The target was a DUF4242 domain-containing protein from a Dehalococcoidia bacterium.

Target sequence: MGLYKVRRVVGELAQDEVDAAALRSIWCLSDYPNVTWHHSMWDKEAGELICLYEAPNEEIIREHAEAARLPCDEVREVSFIDPQEYLHG

Starting minibinder sequence: NSKRENAIELISILAEVIKNGGRASKETIKKLEKLEKSDISMSKKDAKKLMDAYDKLMEIMVNANGSEKIKLLKVVVQLHLKTHKLAKKLIASQ

Folding the sequences together gives this model.
């Protein structure tokens, strides 16, 4: 299990197109019980989504993306840094 | 409706939406929302039909836009989440 940053080059999208992409992601995750979608960041100016997933490996993230018809331009293992872990123990 | 009749109704509604190219009236969406709140069980045969209908609808909805299609997609995703585990278990059984 690892934490992955997934960069998706999506271009200029309307809100409902992003909503549809999110719903397709959730739909397809039913076939990937060992994959968890945490959060995504939508950089509207750059035309990109940065998605944060937990998964066994990169290949499963790419398989899910293909099933959900989502761009999958970069997949890279990352770590969280959470400020709350430094404030109150 | 019984739990089994709810599955048959769901399959029938999804088949109609597929035939109409992924379009659903407000009334159809309300029927799906009612089913989402209902108990659903199914035979192995109906589990196969349901999963096939979900697969076909996913293909149609790839390019969904507009508020009505998003509303449809939301309730179908909830129904898929609700029914997927049971349907897969039934399909895999002897």
């Amino acid at each position: 299990m690892g934490l992955y940053k997934v960069r998706r080059v999506v271009g200029e999208l309307a809100q409902d197109e992003v909503d549809a992409a999110a719903l397709r992601s959730i739909w397809c995750l039913s076939d990937y019980p060992n994959v968890t979608w945490h959060h995504s960041m939508w950089d509207k100016e750059a035309g990109e989504l940065i998605c944060l997933y937990e998964a066994p490996n990169e290949e499963i993230i790419r398989e899910h993306a293909e099933a959900a018809r989502l761009p999958c331009d970069e997949v890279r293992e990352v770590s969280f840094i959470d400020p709350q872990e430094y404030l109150h123990g | 409706n019984s739990k089994r009749e709810n599955a048959i109704e769901l399959i029938s509604i999804l088949a109609e939406v597929i035939k109409n190219g992924g379009r659903a009236s407000k009334e159809t969406i309300k029927k799906l929302e009612k089913l989402e709140k209902s108990d659903i069980s199914m035979s192995k045969k109906d589990a196969k039909k349901l999963m096939d209908a979900y697969d076909k609808l996913m293909e149609i909805m790839v390019n969904a836009n507009g508020s009505e299609k998003i509303k449809l997609l939301k309730v179908v995703v909830q129904l898929h989440l609700k029914t997927h585990k049971l349907a897969k278990k039934l399909i895999a059984s002897q």

Every structure and binding outcome here was computed, and none was measured.

The first candidate combined p.Val62Ile, in binder helix 3, with p.His80Phe, in helix 4. Val62 had touched target Arg69 and hydrogen-bonded through its backbone to target Arg24, while His80 lay against target Trp27 and hydrogen-bonded to Ser30. The pair underperformed the starting design in silico. Ile62 touched only Arg24, and Phe80 kept its neighbours without the hydrogen bond. Binder Tyr54 also lost target Trp27, Met58 lost Arg24, and Glu59 lost its salt bridge to Arg69. The start remained the incumbent.

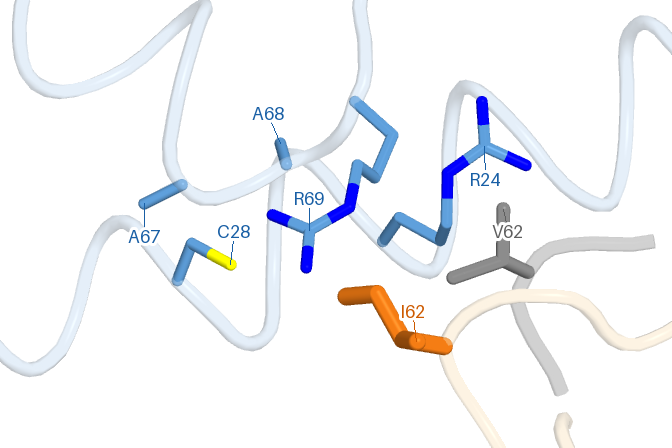
p.Val62Ile near target Arg24 and Arg69, with the old side chain gray, the new one orange and target residues blue. In every panel, a dashed line is a polar contact in that particular model; the text goes by what most predictions agree on, which may be fewer bonds.

Next, p.His80Phe alone replaced the histidine beside target Trp27 and Ser30. Predicted affinity was lower. The same contacts of binder Tyr54, Met58 and Glu59 disappeared, so this swap sufficed to disturb helix 3. A larger ring with no polar atoms probably fitted less well beside the serine.

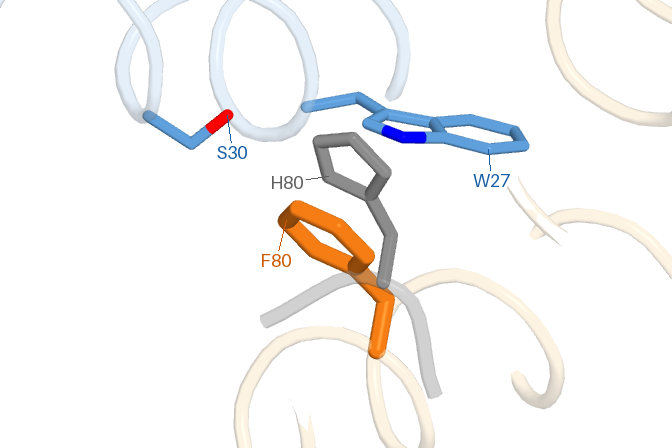
p.His80Phe with target Trp27 and Ser30.

Another candidate paired p.Ala64Ile, at a loop residue that grazed target Ala20, with p.Lys74Trp, at a helix 4 residue resting on target Leu23. Predicted binding was about level, and neither swap was kept. Ile64 had no lasting target contact and Trp74 still reached only Leu23, so the added bulk apparently found nothing new to cover.

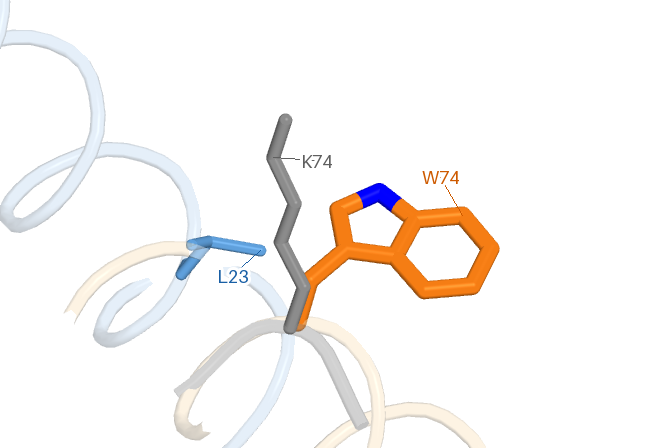
p.Lys74Trp with target Leu23.

The loop alanine near target Ala20 changed again in p.Ala64Lys, alongside p.Leu73Phe in helix 4, where leucine had lain against target Ala20, Leu23 and Trp27. This candidate outperformed the incumbent in silico and replaced it. Lys64 made no stable contact and Phe73 only brushed Leu23, but binder Met61 now met target Leu23, Arg24 and Trp27. Binder Leu57 left Trp27, and Val62 and Gly66 lost their backbone hydrogen bonds to the target. Repacking over this largely hydrophobic patch may have helped, though neither swap was tested alone.

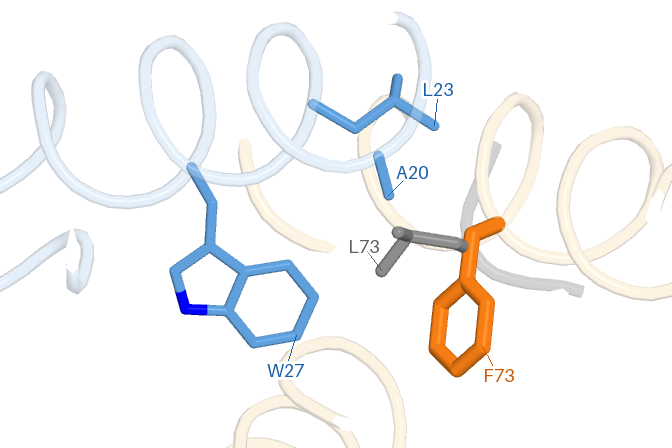
p.Leu73Phe with target Ala20, Leu23 and Trp27.

In helix 3, p.Glu59Arg came with p.Val62Ile. Glu59 had formed a salt bridge with target Arg69, and Val62 had touched both that residue and target Arg24. The result was a poorer predicted binder. Ile62 kept both neighbours, but Arg59 held no target contact, and binder Phe73 took over from Met61 on target Leu23 and Arg24. Placing a positive charge near an arginine plausibly contributed.

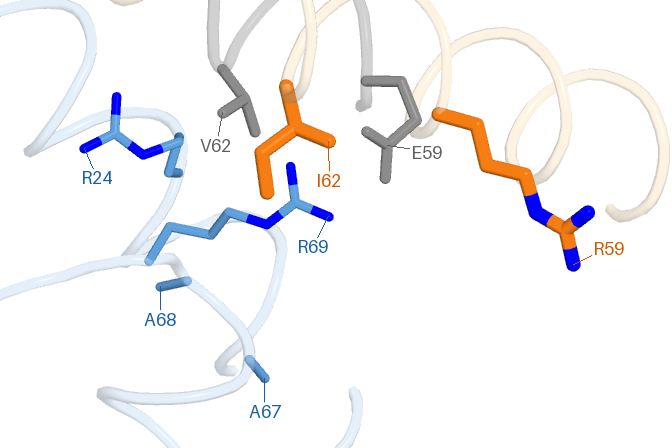
p.Glu59Arg and p.Val62Ile near target Arg24 and Arg69.

On its own, p.Val62Ile enlarged the valine lying against target Arg24 and Arg69. It underperformed in silico. Ile62 retained only Arg69, the salt bridge from binder Glu59 broke, and binder Ile70 lost target Asp16. The site seemed to have little room for an extra carbon.

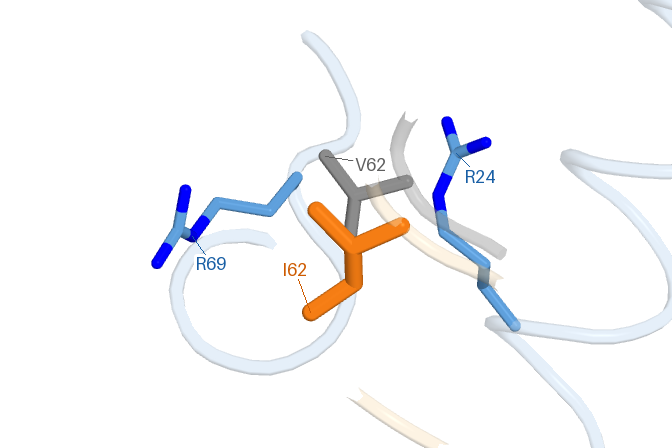
p.Val62Ile with target Arg24 and Arg69.

The same valine by the target arginines was changed in p.Val62Tyr, together with p.Val77Ala in helix 4, where Val77 had covered target Leu23, Ile26 and Trp27. Predicted affinity was far lower. Tyr62 kept the arginines, reached target Ala68 and hydrogen-bonded to the backbone of target Ala67. However, Ala77 only skimmed Leu23 and Trp27, and binder Ile70 lost target Asp16 and Leu23. A hollow at position 77, crowding at 62, or both could have outweighed the new contacts.

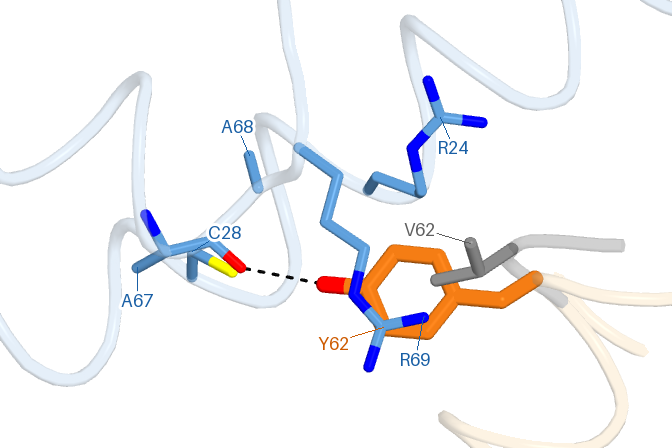
p.Val62Tyr with target Arg24, Ala67, Ala68 and Arg69.

Both p.Phe73Ile and p.His80Met altered helix 4, where Phe73 had lightly touched target Leu23 and His80 had rested on target Trp27. This was a much poorer predicted binder. It could not be placed reliably on the target, so there were no contacts to interpret. Losing both rings may have removed shape needed for docking, but their separate roles were unresolved.

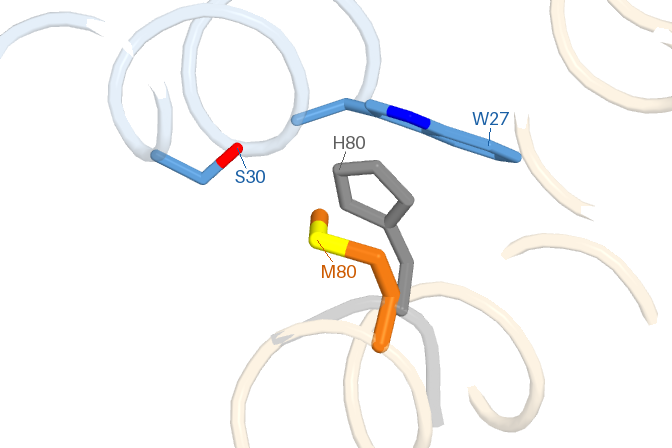
p.His80Met with target Trp27 and Ser30.

The swap p.His80Phe was then tried on the incumbent, whose histidine touched target Trp27 without bonding to Ser30. The candidate underperformed in silico. Phe80 stayed on Trp27, but binder His84 lost its hydrogen bond to target Asp31 and binder Ile70 left target Leu23. With no Ser30 bond to lose here, the ring seemed to matter through how it seated the helix.

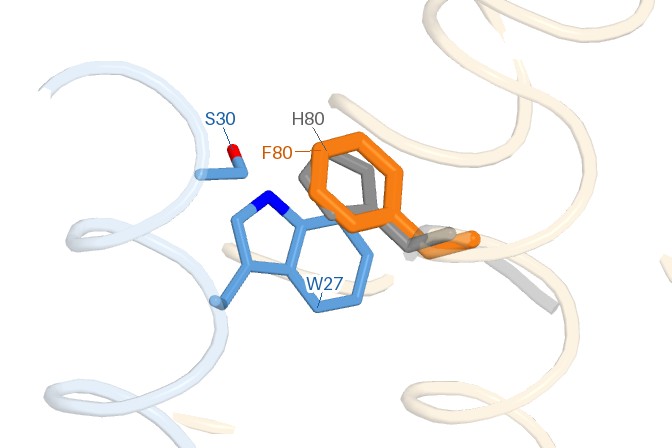
p.His80Phe in the incumbent, with target Trp27 and Ser30.

Early in helix 4, p.Ile70Asn replaced a side chain spanning target Asp16, Asp19, Ala20 and Leu23. Predicted affinity hardly moved, and the incumbent stayed. Asn70 hydrogen-bonded to the Asp16 backbone, while binder Phe73 replaced Met61 on target Leu23, Arg24 and Trp27. At this partly polar edge, a hydrogen bond could apparently offset lost packing.

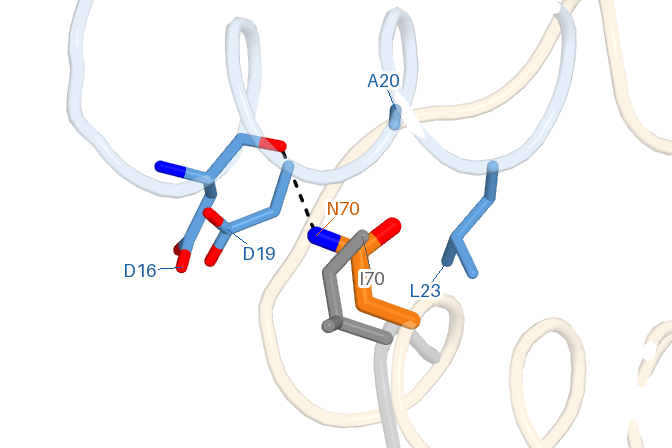
p.Ile70Asn with target Asp16, Asp19, Ala20 and Leu23.

One candidate joined p.Tyr54Ile in helix 3 to p.Ser67Asp in helix 4. Tyr54 had leaned on target Trp27, and the Ser67 backbone had hydrogen-bonded to target Asp16. Together they made a poorer predicted binder. Ile54 no longer held the target, Asp67 only grazed Asp16, and binder Ile70 lost target Leu23. Lost aromatic packing and repulsion between the aspartates were both plausible causes.

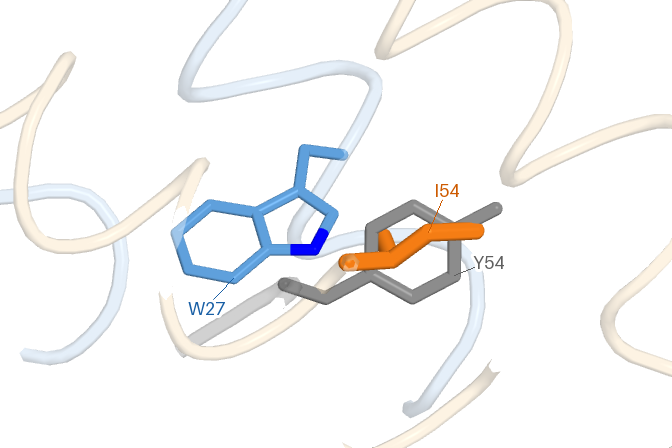
p.Tyr54Ile with target Trp27.

The swaps p.Met58Gln and p.Met61Ile replaced helix 3 methionines. Both had touched target Arg24 and Trp27, with Met58 also reaching Ala68 and Met61 reaching Leu23. The candidate tied with the incumbent in silico and was set aside. Gln58 lay against Trp27 and hydrogen-bonded to it, Ile61 scarcely reached it, and binder His84 lost its bond to target Asp31. The new hydrogen bond may have balanced the losses.

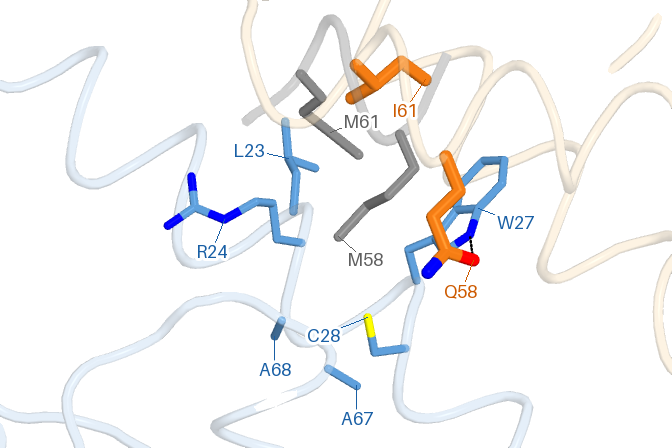
p.Met58Gln and p.Met61Ile near target Leu23, Arg24 and Trp27.

With p.Met61Trp, only the methionine over target Leu23, Arg24 and Trp27 changed. Predicted affinity was much the same, so the swap was not adopted. Trp61 made just glancing contact with Trp27, while binder Phe73 settled onto target Ala20, Leu23 and Arg24. Positions 61 and 73 seemed able to cover this patch for each other.

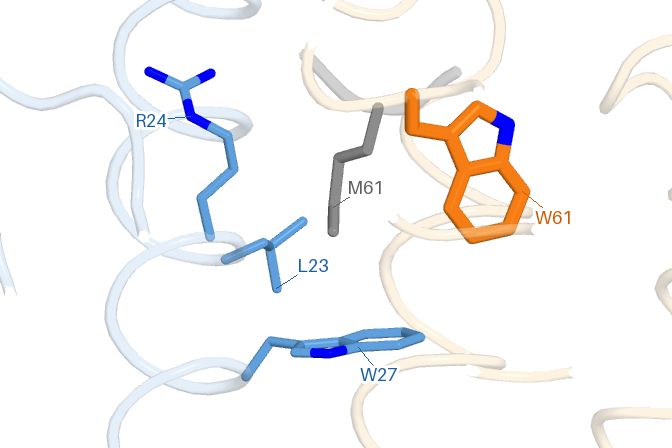
p.Met61Trp with target Leu23, Arg24 and Trp27.

Further along helix 4, p.Leu81Val shortened a side chain that sat against target Ile26. Predicted affinity was higher, and this candidate became the incumbent. Val81 only brushed target Ile26 and Ser30, while binder Phe73 gained target Ala20, Leu23 and Arg24 as Met61 withdrew from the latter two. The smaller residue may have let the helix settle better. Similar Phe73 shifts had occurred without benefit, however, so the contacts did not fully explain the gain.

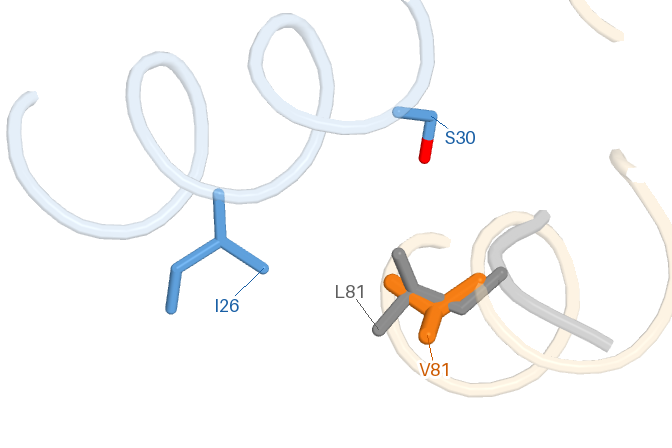
p.Leu81Val with target Ile26 and Ser30.

The swap p.Glu68Tyr altered a helix 4 residue with no persistent target contact. In silico it made no real difference, and it was dropped. Tyr68 also stayed clear of the target, which probably explained the indifference.

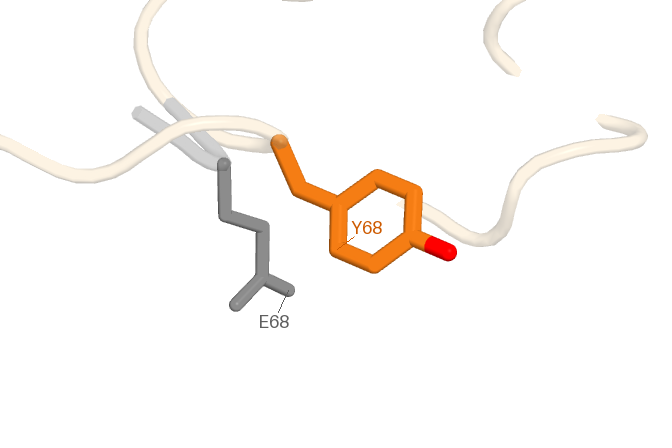
p.Glu68Tyr, with no target residue near enough to draw.

In the same helix, p.Lys74Asn was combined with p.Lys88Gln. Lys74 had rested on target Leu23, and Lys88 had just reached target Asp31. The candidate underperformed in silico and was not kept. Asn74 still touched Leu23, but Gln88 lost hold of the target and binder Phe73 left target Ala20. Removing positive charge opposite an acidic target may have hurt, as may the shorter side chain at 74.

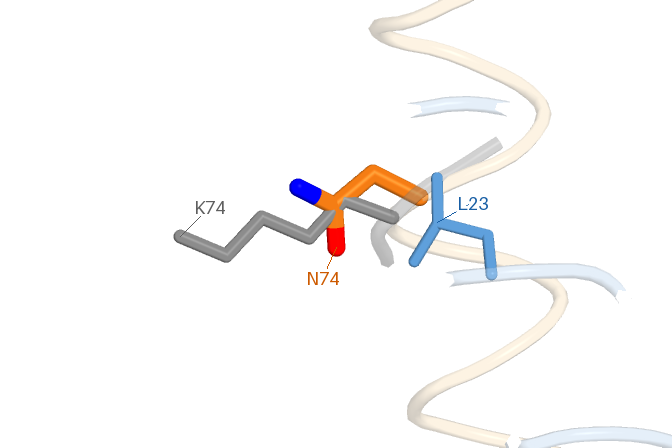
p.Lys74Asn with target Leu23.

The best design carried p.Ala64Lys, p.Leu73Phe and p.Leu81Val. It was a far better predicted binder than the start, with a confidently modelled interface.

Final sequence: NSKRENAIELISILAEVIKNGGRASKETIKKLEKLEKSDISMSKKDAKKLMDAYDKLMEIMVNKNGSEKIKLFKVVVQLHVKTHKLAKKLIASQ

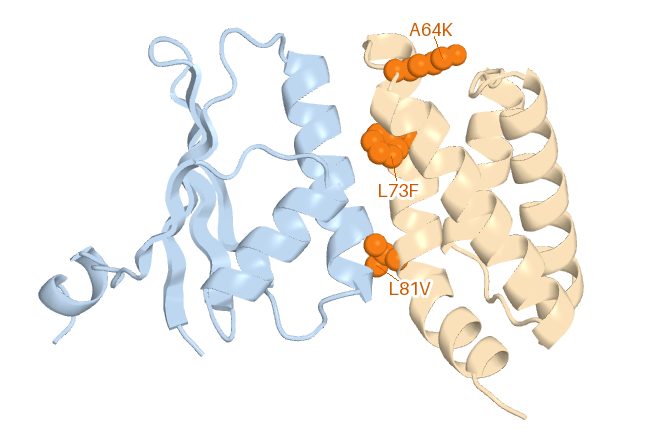
The final complex, with the target pale blue, the binder pale orange and the changed side chains as orange spheres.

Overall, the predictions favored a binder that covered the target helix around Ala20, Leu23, Arg24, Ile26 and Trp27 with well-fitted, mostly nonpolar side chains. Binder Phe73 and Val77 formed the centre, with Tyr54, Met58, Val76 and His80 also surrounding target Trp27. Valine was preferred to isoleucine at binder position 62 and to leucine at 81, and histidine to phenylalanine at 80. At the edges, the favored design set binder Glu59 against target Arg69, His84 against target Asp31, and the Gly66 backbone against target Asp16. Binder positions 61, 68 and 70 tolerated the swaps tried.

The predictions argued against extra bulk at binder positions 62 and 80. Less certainly, because the swaps came in pairs, they also disfavored shrinking Val77, removing the ring at 54 or 73, replacing Lys74 and Lys88 with neutral amides, and placing like charges opposite target Arg69 or Asp16.